# Designing a minibinder against a Bacteroidota four helix bundle protein

Target, a four helix bundle protein from Bacteroidota: MAKVDKFEDLHCWQEARILIREIYRISNSQELKTDYSLKDQIRRASVSGMNNIAEGFSRYNVKECVRFLNIAQSSMTEVKSMLYILEDIGYVEKERLIGLHDQVDKTKKLTLGFIRYLVGRKVTKT

Starting binder: SLERELERLSEELVDNFLFFIVVLPPSEIRKYLKSLGFDDEDVDFFLSLVKKYKKELLSDPNFEKLSDEEFRKPAREFMKEFRDYVKKRHQ

Predicted structure:
Amino acid sequence: MAKVDKFEDLHCWQEARILIREIYRISNSQELKTDYSLKDQIRRASVSGMNNIAEGFSRYNVKECVRFLNIAQSSMTEVKSMLYILEDIGYVEKERLIGLHDQVDKTKKLTLGFIRYLVGRKVTKT
Amino acid sequence: SLERELERLSEELVDNFLFFIVVLPPSEIRKYLKSLGFDDEDVDFFLSLVKKYKKELLSDPNFEKLSDEEFRKPAREFMKEFRDYVKKRHQ
């Protein structure tokens, strides 16, 4: 049977990594580069998302794993909320924002899917 | 034999649909299927089905409330499509 032995093999973690790369790229734009407060907040939220997936995977019991994964998916919602700020103040081009929204949504949905898998696995035994 | 591996894969996928569709990345799916003896063309088709069923599943607004039986039905459909493709290709 196929296995996931390390958090690097989780699809949701890999998509969170992609999101962070894109967040750091846009946060070096001229306008956002000098808005230190907003730049710091969006970077922290995206990094929190990826790190909580990795930490949840490392937990000994499913309930703790799910708790960290819920923090991760909530961090994705925080990133998505801040993307609307970027849209309203014009710091980032609309085409790039569409891509970022898609990446956030994908990462969040995969994280929720992993949670559903873990919860269902506890119920489906024997 | 190919039929034996298809039956084994069918049993595992039907019991673990979310693992295959949501948890594993495409690279890990390819690695696993290759270890069972499927060639790259069979694996490419399998991955196309993963993409199709993942899209349908994750766009369902009731996704988190779906029962285990509700995952088994699309998993059986998935395996029927894959089995039909592989058998036709390897006649």
């Amino acid at each position: 049977m196929a296995k996931v032995d390390k958090f690097e093999d989780l699809h949701c973690w890999q998509e969170a990594r992609i999101l962070i790369r894109e967040i750091y790229r846009i946060s070096n734009s001229q306008e956002l580069k000098t808005d230190y407060s907003l730049k710091d907040q969006i970077r922290r939220a995206s990094v929190s998302g990826m790190n909580n997936i990795a930490e949840g995977f490392s937990r000994y019991n499913v309930k703790e794993c799910v708790r960290f994964l819920n923090i991760a998916q909530s961090s994705m919602t925080e990133v998505k909320s801040m993307l609307y700020i970027l849209e309203d103040i014009g710091y980032v081009e609309k085409e790039r924002l569409i891509g970022l929204h898609d990446q956030v949504d994908k990462t969040k949905k995969l994280t929720l899917g992993f949670i559903r898998y873990l919860v269902g696995r506890k119920v489906t035994k024997t | 034999s190919l039929e034996r591996e298809l039956e084994r894969l069918s049993e595992e996928l039907v019991d673990n649909f979310l693992f295959f569709i949501v948890v594993l990345p495409p690279s890990e799916i390819r690695k696993y299927l290759k270890s069972l003896g499927f060639d790259d063309e069979d694996v490419d088709f399998f991955l196309s089905l993963v993409k199709k069923y993942k899209k349908e599943l994750l766009s369902d607004p009731n996704f988190e409330k779906l029962s285990d039986e509700e995952f088994r039905k699309p998993a059986r459909e998935f395996m029927k499509e894959f089995r039909d493709y592989v058998k036709k290709r390897h006649q």

All structures here are computed, and each change in binding is a model's prediction of how good the interface is, not a measurement.

## The target's N-terminus and Lys109

The first mutant combines two binder substitutions, Phe19 to His and Glu28 to Ser. Phe19, in helix 2, lies against the target's Ala2, Lys3, Val4 and Tyr117, while Glu28, in helix 3, sits against the like-charged target Asp9. The mutant scores level with the starting design, which is retained. His19 keeps Tyr117, reaches Met1 and hydrogen bonds to the Ala2 backbone, while Ser28 only grazes Asp9. Lost nonpolar contact may offset the new bond and the relief of repulsion.

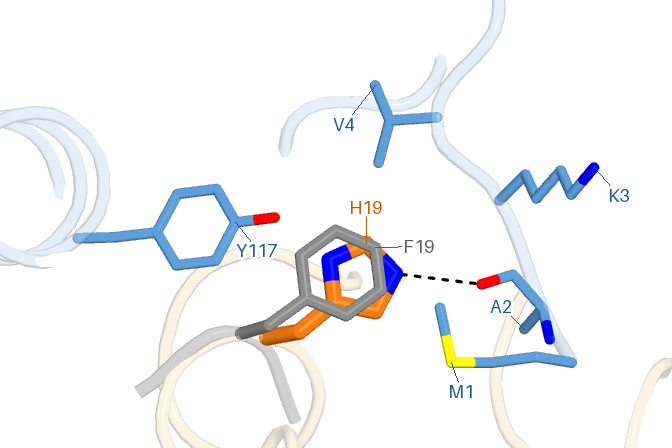
Phe19 to His near target Met1, Ala2, Lys3, Val4 and Tyr117, with the old side chain gray, the new one orange and target residues blue. Dashes in these pictures mark polar contacts in a single prediction; the text goes by what most predictions agree on, which may be fewer bonds.

Binder Ser59 to Asn changes a helix 4 residue that has no consistent contact with the target. This mutant is predicted to bind more tightly and becomes the best design so far. Asn59 hydrogen bonds to target Lys109, probably because its amide reaches farther than the serine hydroxyl.

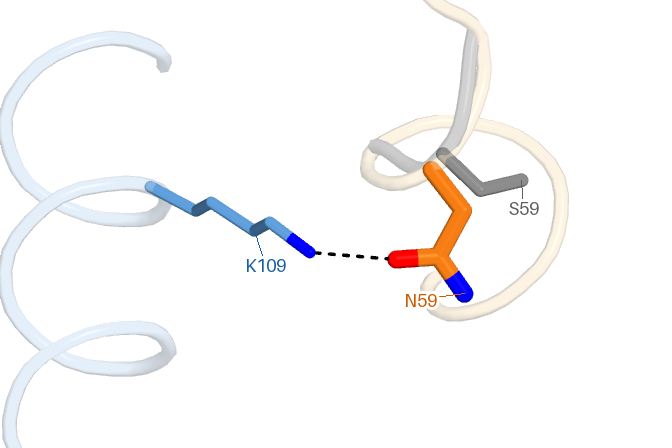
Ser59 to Asn beside target Lys109.

Next door, binder Leu58 to Arg replaces a side chain resting against that same Lys109. Predicted binding is weaker, so leucine stays. Arg58 still touches the lysine but brings a positive charge close to it, and the hydrogen bond from binder Lys54 to target His11 disappears. Repulsion is the likely cause.

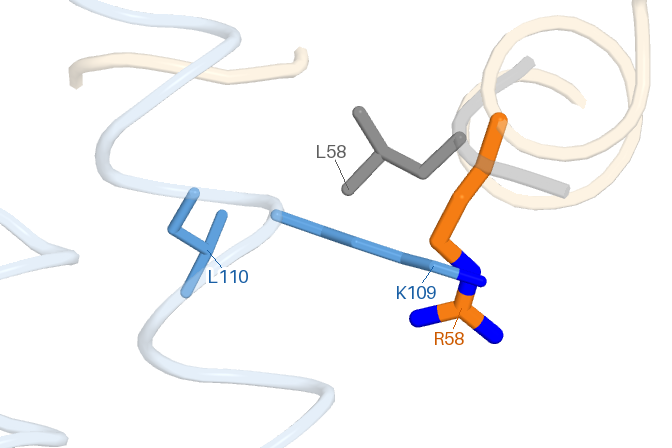
Leu58 to Arg beside target Lys109 and Leu110.

## Around target Arg116 and Met1

Binder Glu64 to Gln alters a loop residue that only brushes the target's Leu112 and Arg116. The prediction hardly moves, and the substitution is not kept. Gln64 hydrogen bonds to the Leu112 backbone, but such a bond at the rim may do little more than replace one to water.

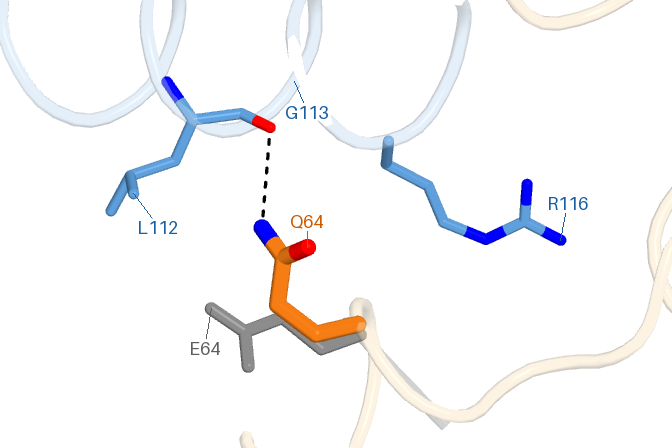
Glu64 to Gln near target Leu112, Gly113 and Arg116.

The next mutant pairs Phe20 to Ile with Phe63 to Leu. Binder Phe20, in helix 2, touches target Ala2, and the loop residue Phe63 covers target Gly113 and Arg116. The pair scores on a par with the best design so far and is set aside. Ile20 loses steady contact, and Leu63 only skims its partners. Neither aromatic ring seems essential in this combination.

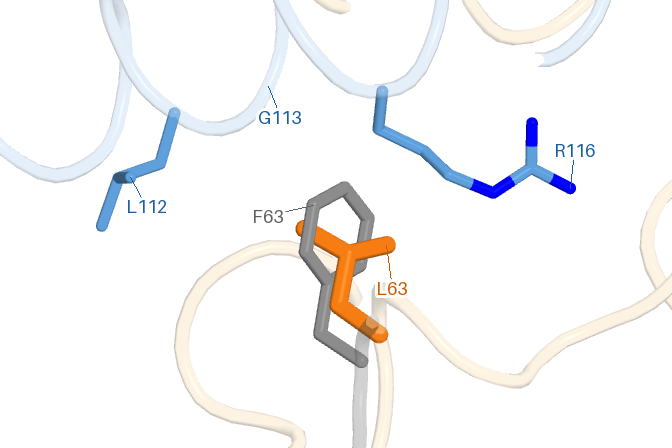
Phe63 to Leu near target Leu112, Gly113 and Arg116.

Glu12 to Asp and Glu64 to Asp shorten two acidic side chains on the binder. Glu12, in helix 1, lightly touches target Met1 and Ala2, as Glu64 does Leu112 and Arg116. Predicted binding is essentially unchanged, and both glutamates remain. Asp12 settles against Met1 and Asp64 just reaches Arg116, suggesting that length matters little at these peripheral positions.

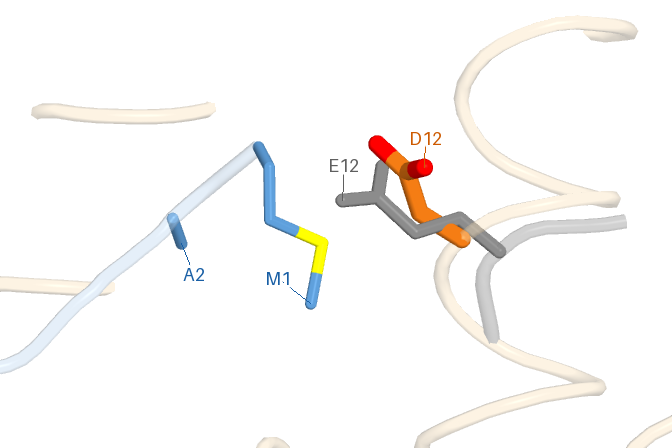
Glu12 to Asp near target Met1 and Ala2.

## Facing target Asp9, His11 and Gly113

Binder Pro25 to Asp changes the loop after helix 2, where the proline nestles against the target's Asp9, His11 and Gln14. The mutant scores far below the best design so far and is dropped. The model can no longer place the binder with confidence, so there are no reliable new contacts to read. A carboxylate next to Asp9 would plausibly be repelled.

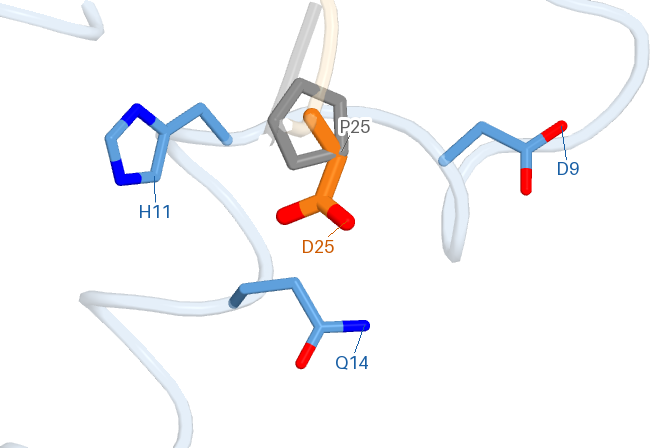
Pro25 to Asp near target Asp9, His11 and Gln14.

Binder Val22 to Leu enlarges a helix 2 residue that sits against target Leu110 and Gly113. It is predicted to bind more weakly, and valine is retained. Leu22 touches Leu110 but leaves Gly113. Binder Leu18 and Val23 both lose target Tyr117, and the backbone hydrogen bond to His11 passes from Val23 to Leu24. The larger side chain appears to shift the helix out of its seat.

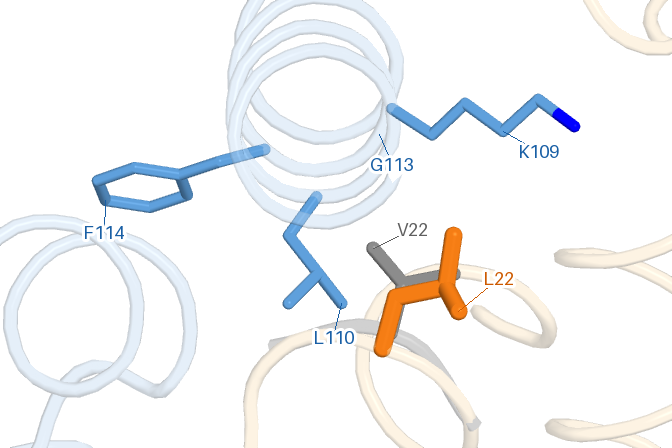
Val22 to Leu among target Lys109, Leu110, Gly113 and Phe114.

Binder Pro25 to Ser returns to the proline facing target Asp9, His11 and Gln14. The mutant scores above the best design so far and takes its place, carrying Asn59 with it. Ser25 pairs backbone to backbone with Asp9, hydrogen bonds through its side chain to the Asp9 backbone and to Gln14, and still touches His11. Serine offers the backbone NH that proline lacks. Aspartate has that NH too, so the likely advantage is combining it with a small, uncharged hydrogen bond donor.

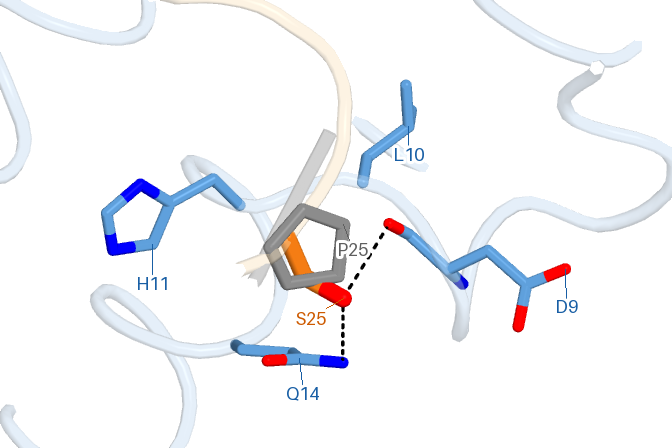
Pro25 to Ser beside target Asp9, Leu10, His11 and Gln14.

## Binder helix 5 and the contact loops

Binder Glu77 to Lys reverses a charge in helix 5, at a position with no lasting target contact. It makes no real difference to predicted binding and is not carried forward. Lys77 also stays clear of the target, which probably explains the indifference.

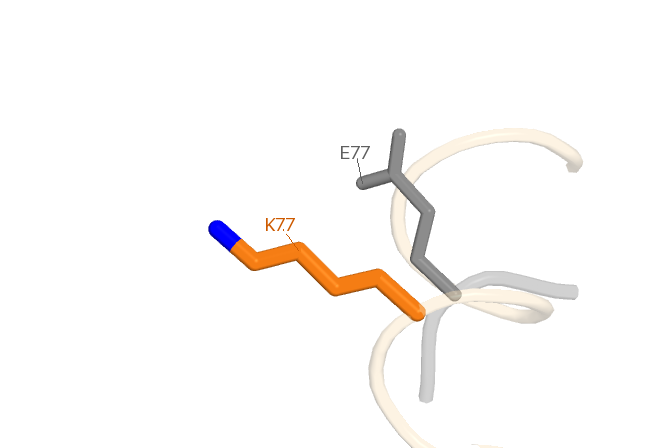
Glu77 to Lys, with no target residue near enough to draw.

Pro26 to Ile and Leu66 to Ile are made together. Binder Pro26, in helix 3, leans on target His11, and the loop residue Leu66 hydrogen bonds through its backbone to target Arg116. The mutant scores about the same as the best design so far, which stands. Ile26 makes only glancing contact with His11 and binder Phe71 leaves Arg116, but Ile66 preserves the backbone bond, which need not depend on a particular side chain.

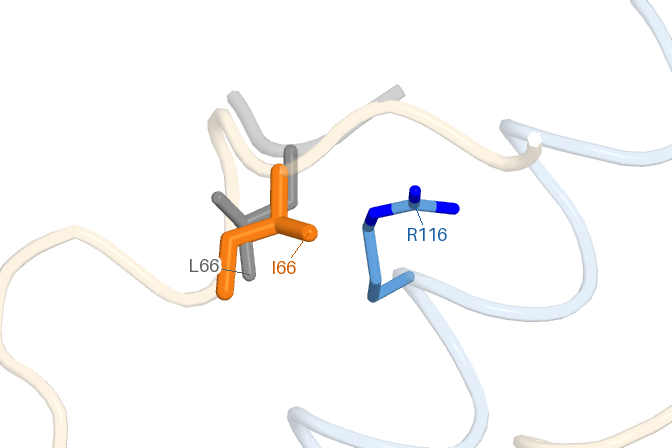
Leu66 to Ile beside target Arg116.

Binder Leu24 to Tyr puts an aromatic ring in the loop after helix 2, where leucine lightly touches the target's Ala2, Lys3, Val4, Asp9 and His11. Predicted binding is far weaker, and the mutant is discarded. Tyr24 actually makes fuller contact with Ala2, Lys3 and Val4, so the contacts do not explain the drop. Its bulk may strain the loop that presents Ser25.

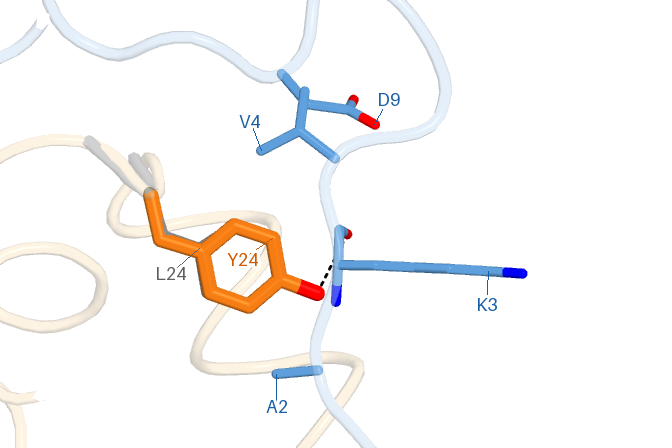
Leu24 to Tyr near target Ala2, Lys3, Val4 and Asp9.

Another mutant joins Glu12 to Leu with Glu64 to Pro. In the design carrying Ser25, binder Glu12 touches target Met1 and hydrogen bonds to the Ala2 backbone, while the Glu64 backbone bonds to target Arg116. This pair scores far below the best design so far and is not kept. Neither new residue holds a target contact, and the loss spreads: Ser25 and Pro26 leave His11, and Ser25 gives up its bond to Gln14. Leucine cannot hydrogen bond through its side chain, and proline may distort the loop, but their effects cannot be separated.

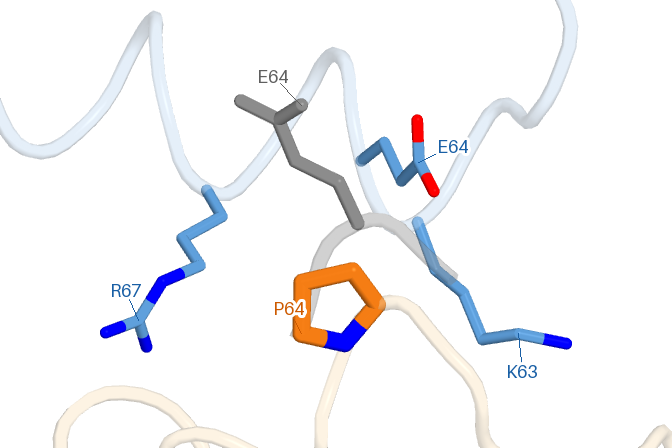
Glu64 to Pro, with the old binder laid onto the new pose, near the target's Lys63, Glu64 and Arg67.

## Over target Gly113 and beside Asp9

Binder Val22 to Ser makes the residue over target Gly113 smaller and polar. The mutant is predicted to bind more weakly, so valine stays. Ser22 still meets Gly113, but binder Ser25 loses its backbone pairing with target Asp9. Together with the leucine result, this suggests a snug nonpolar site that valine fills without crowding.

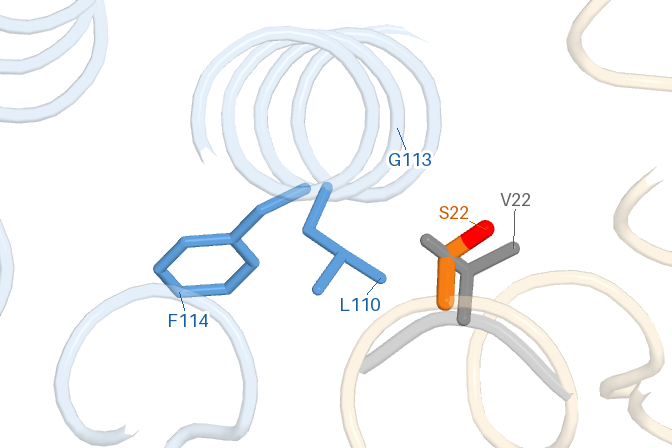
Val22 to Ser near target Leu110, Gly113 and Phe114.

Binder Phe63 to Met replaces the ring lying across target Gly113 and Arg116 with a flexible chain. It scores far below the best design so far and is dropped, and the model finds no dependable placement for the binder. Leucine was tolerated here, though alongside Ile20 and before Ser25, so losing the ring is not a sufficient explanation. Methionine may be too flexible to hold the loop in shape.

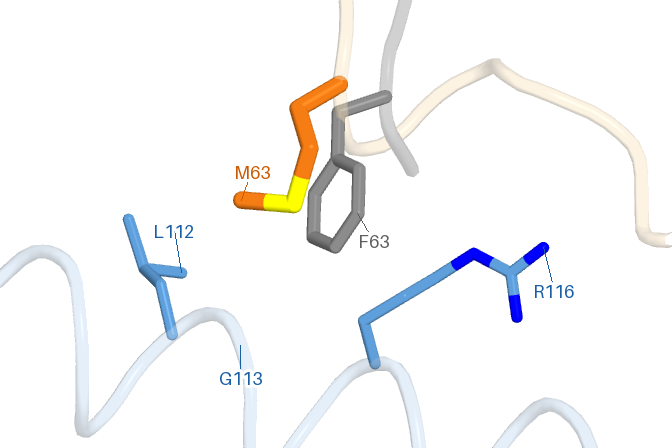
Phe63 to Met near target Leu112, Gly113 and Arg116.

Glu28 to Val comes paired with Lys87 to Arg. Binder Glu28 still presses its negative charge toward target Asp9, while Lys87, in helix 5, has no regular target contact. The mutant is predicted to bind more tightly and becomes the best design so far, with both substitutions. Val28 rests against Asp9 without repulsion, and Arg87 stays out of the interface. Binder Lys54 gains contact with target His11, while Phe71 loses Arg116. Neutral contact at position 28 is a plausible reason, since Ser28 scarcely reached Asp9 in the earlier pair that brought no gain, but neither substitution is tested alone.

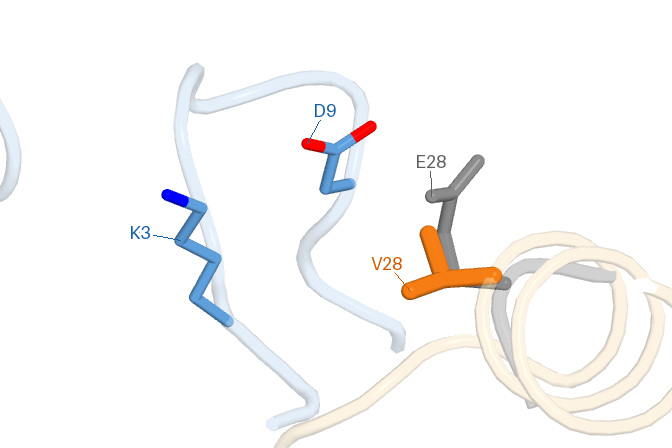
Glu28 to Val near target Lys3 and Asp9.

Binder Val22 to Ser is now made in the design carrying Val28 and Arg87, where valine still sits over target Gly113. Predicted binding weakens, and the substitution is left out. Ser22 keeps Gly113 and binder Tyr32 gains a hydrogen bond to the target's Met1 backbone, but Lys54 no longer lies against His11. A penalty in both backgrounds supports a preference for valine's nonpolar shape.

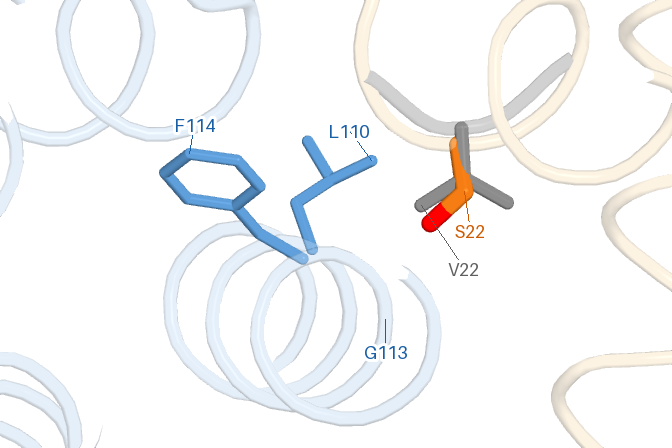
Val22 to Ser in the design carrying Val28 and Arg87, near target Leu110, Gly113 and Phe114.

## What this target wants from a binder

The best design overall carries Pro25 to Ser, Glu28 to Val, Ser59 to Asn and Lys87 to Arg. It is predicted to bind far more tightly than the starting design, with a confidently modelled interface.

Final binder: SLERELERLSEELVDNFLFFIVVLSPSVIRKYLKSLGFDDEDVDFFLSLVKKYKKELLNDPNFEKLSDEEFRKPAREFMKEFRDYVRKRHQ

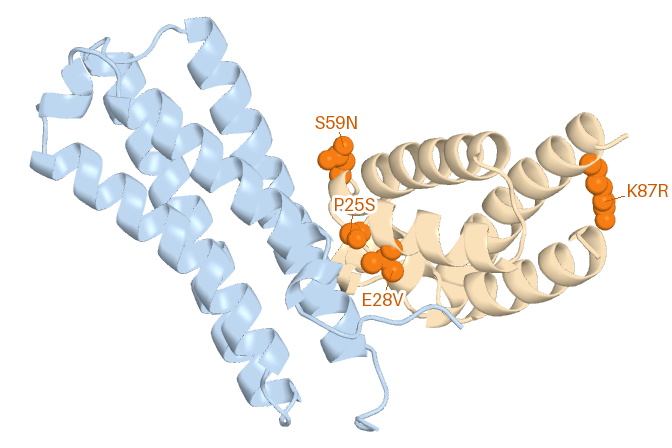
The final complex, with the target pale blue, the binder pale orange and the side chains that differ from the start as orange spheres.

The predictions favor a nonpolar center on binder helix 2. Leu18, Phe19 and Val23 gather around target Tyr117, and Val23 also meets Phe114 and pairs with the His11 backbone, although Leu18 and Val23 are never varied. Over target Gly113, position 22 does better with valine than with either leucine or serine.

Near target Asp9, His11 and Gln14, the predictions favor a small, neutral hydrogen bond donor at binder position 25 and, less certainly, an uncharged contact such as valine at 28. Binder Lys54 adds a hydrogen bond to His11. Target Lys109 is well served by nonpolar Leu58 and the amide of Asn59. Target Arg116 is held by Phe63, the backbones of residues 64 and 66, and a salt bridge from the untested Asp68.

The clearest things to avoid are like charges, as with binder Asp25 near target Asp9 or Arg58 near target Lys109. The predictions also disfavor tyrosine at 24, methionine at 63, and the combination of Leu12 with Pro64. Conservative polar substitutions at 12 and 64, or a charge reversal at the distant 77, leave predicted binding much as it was.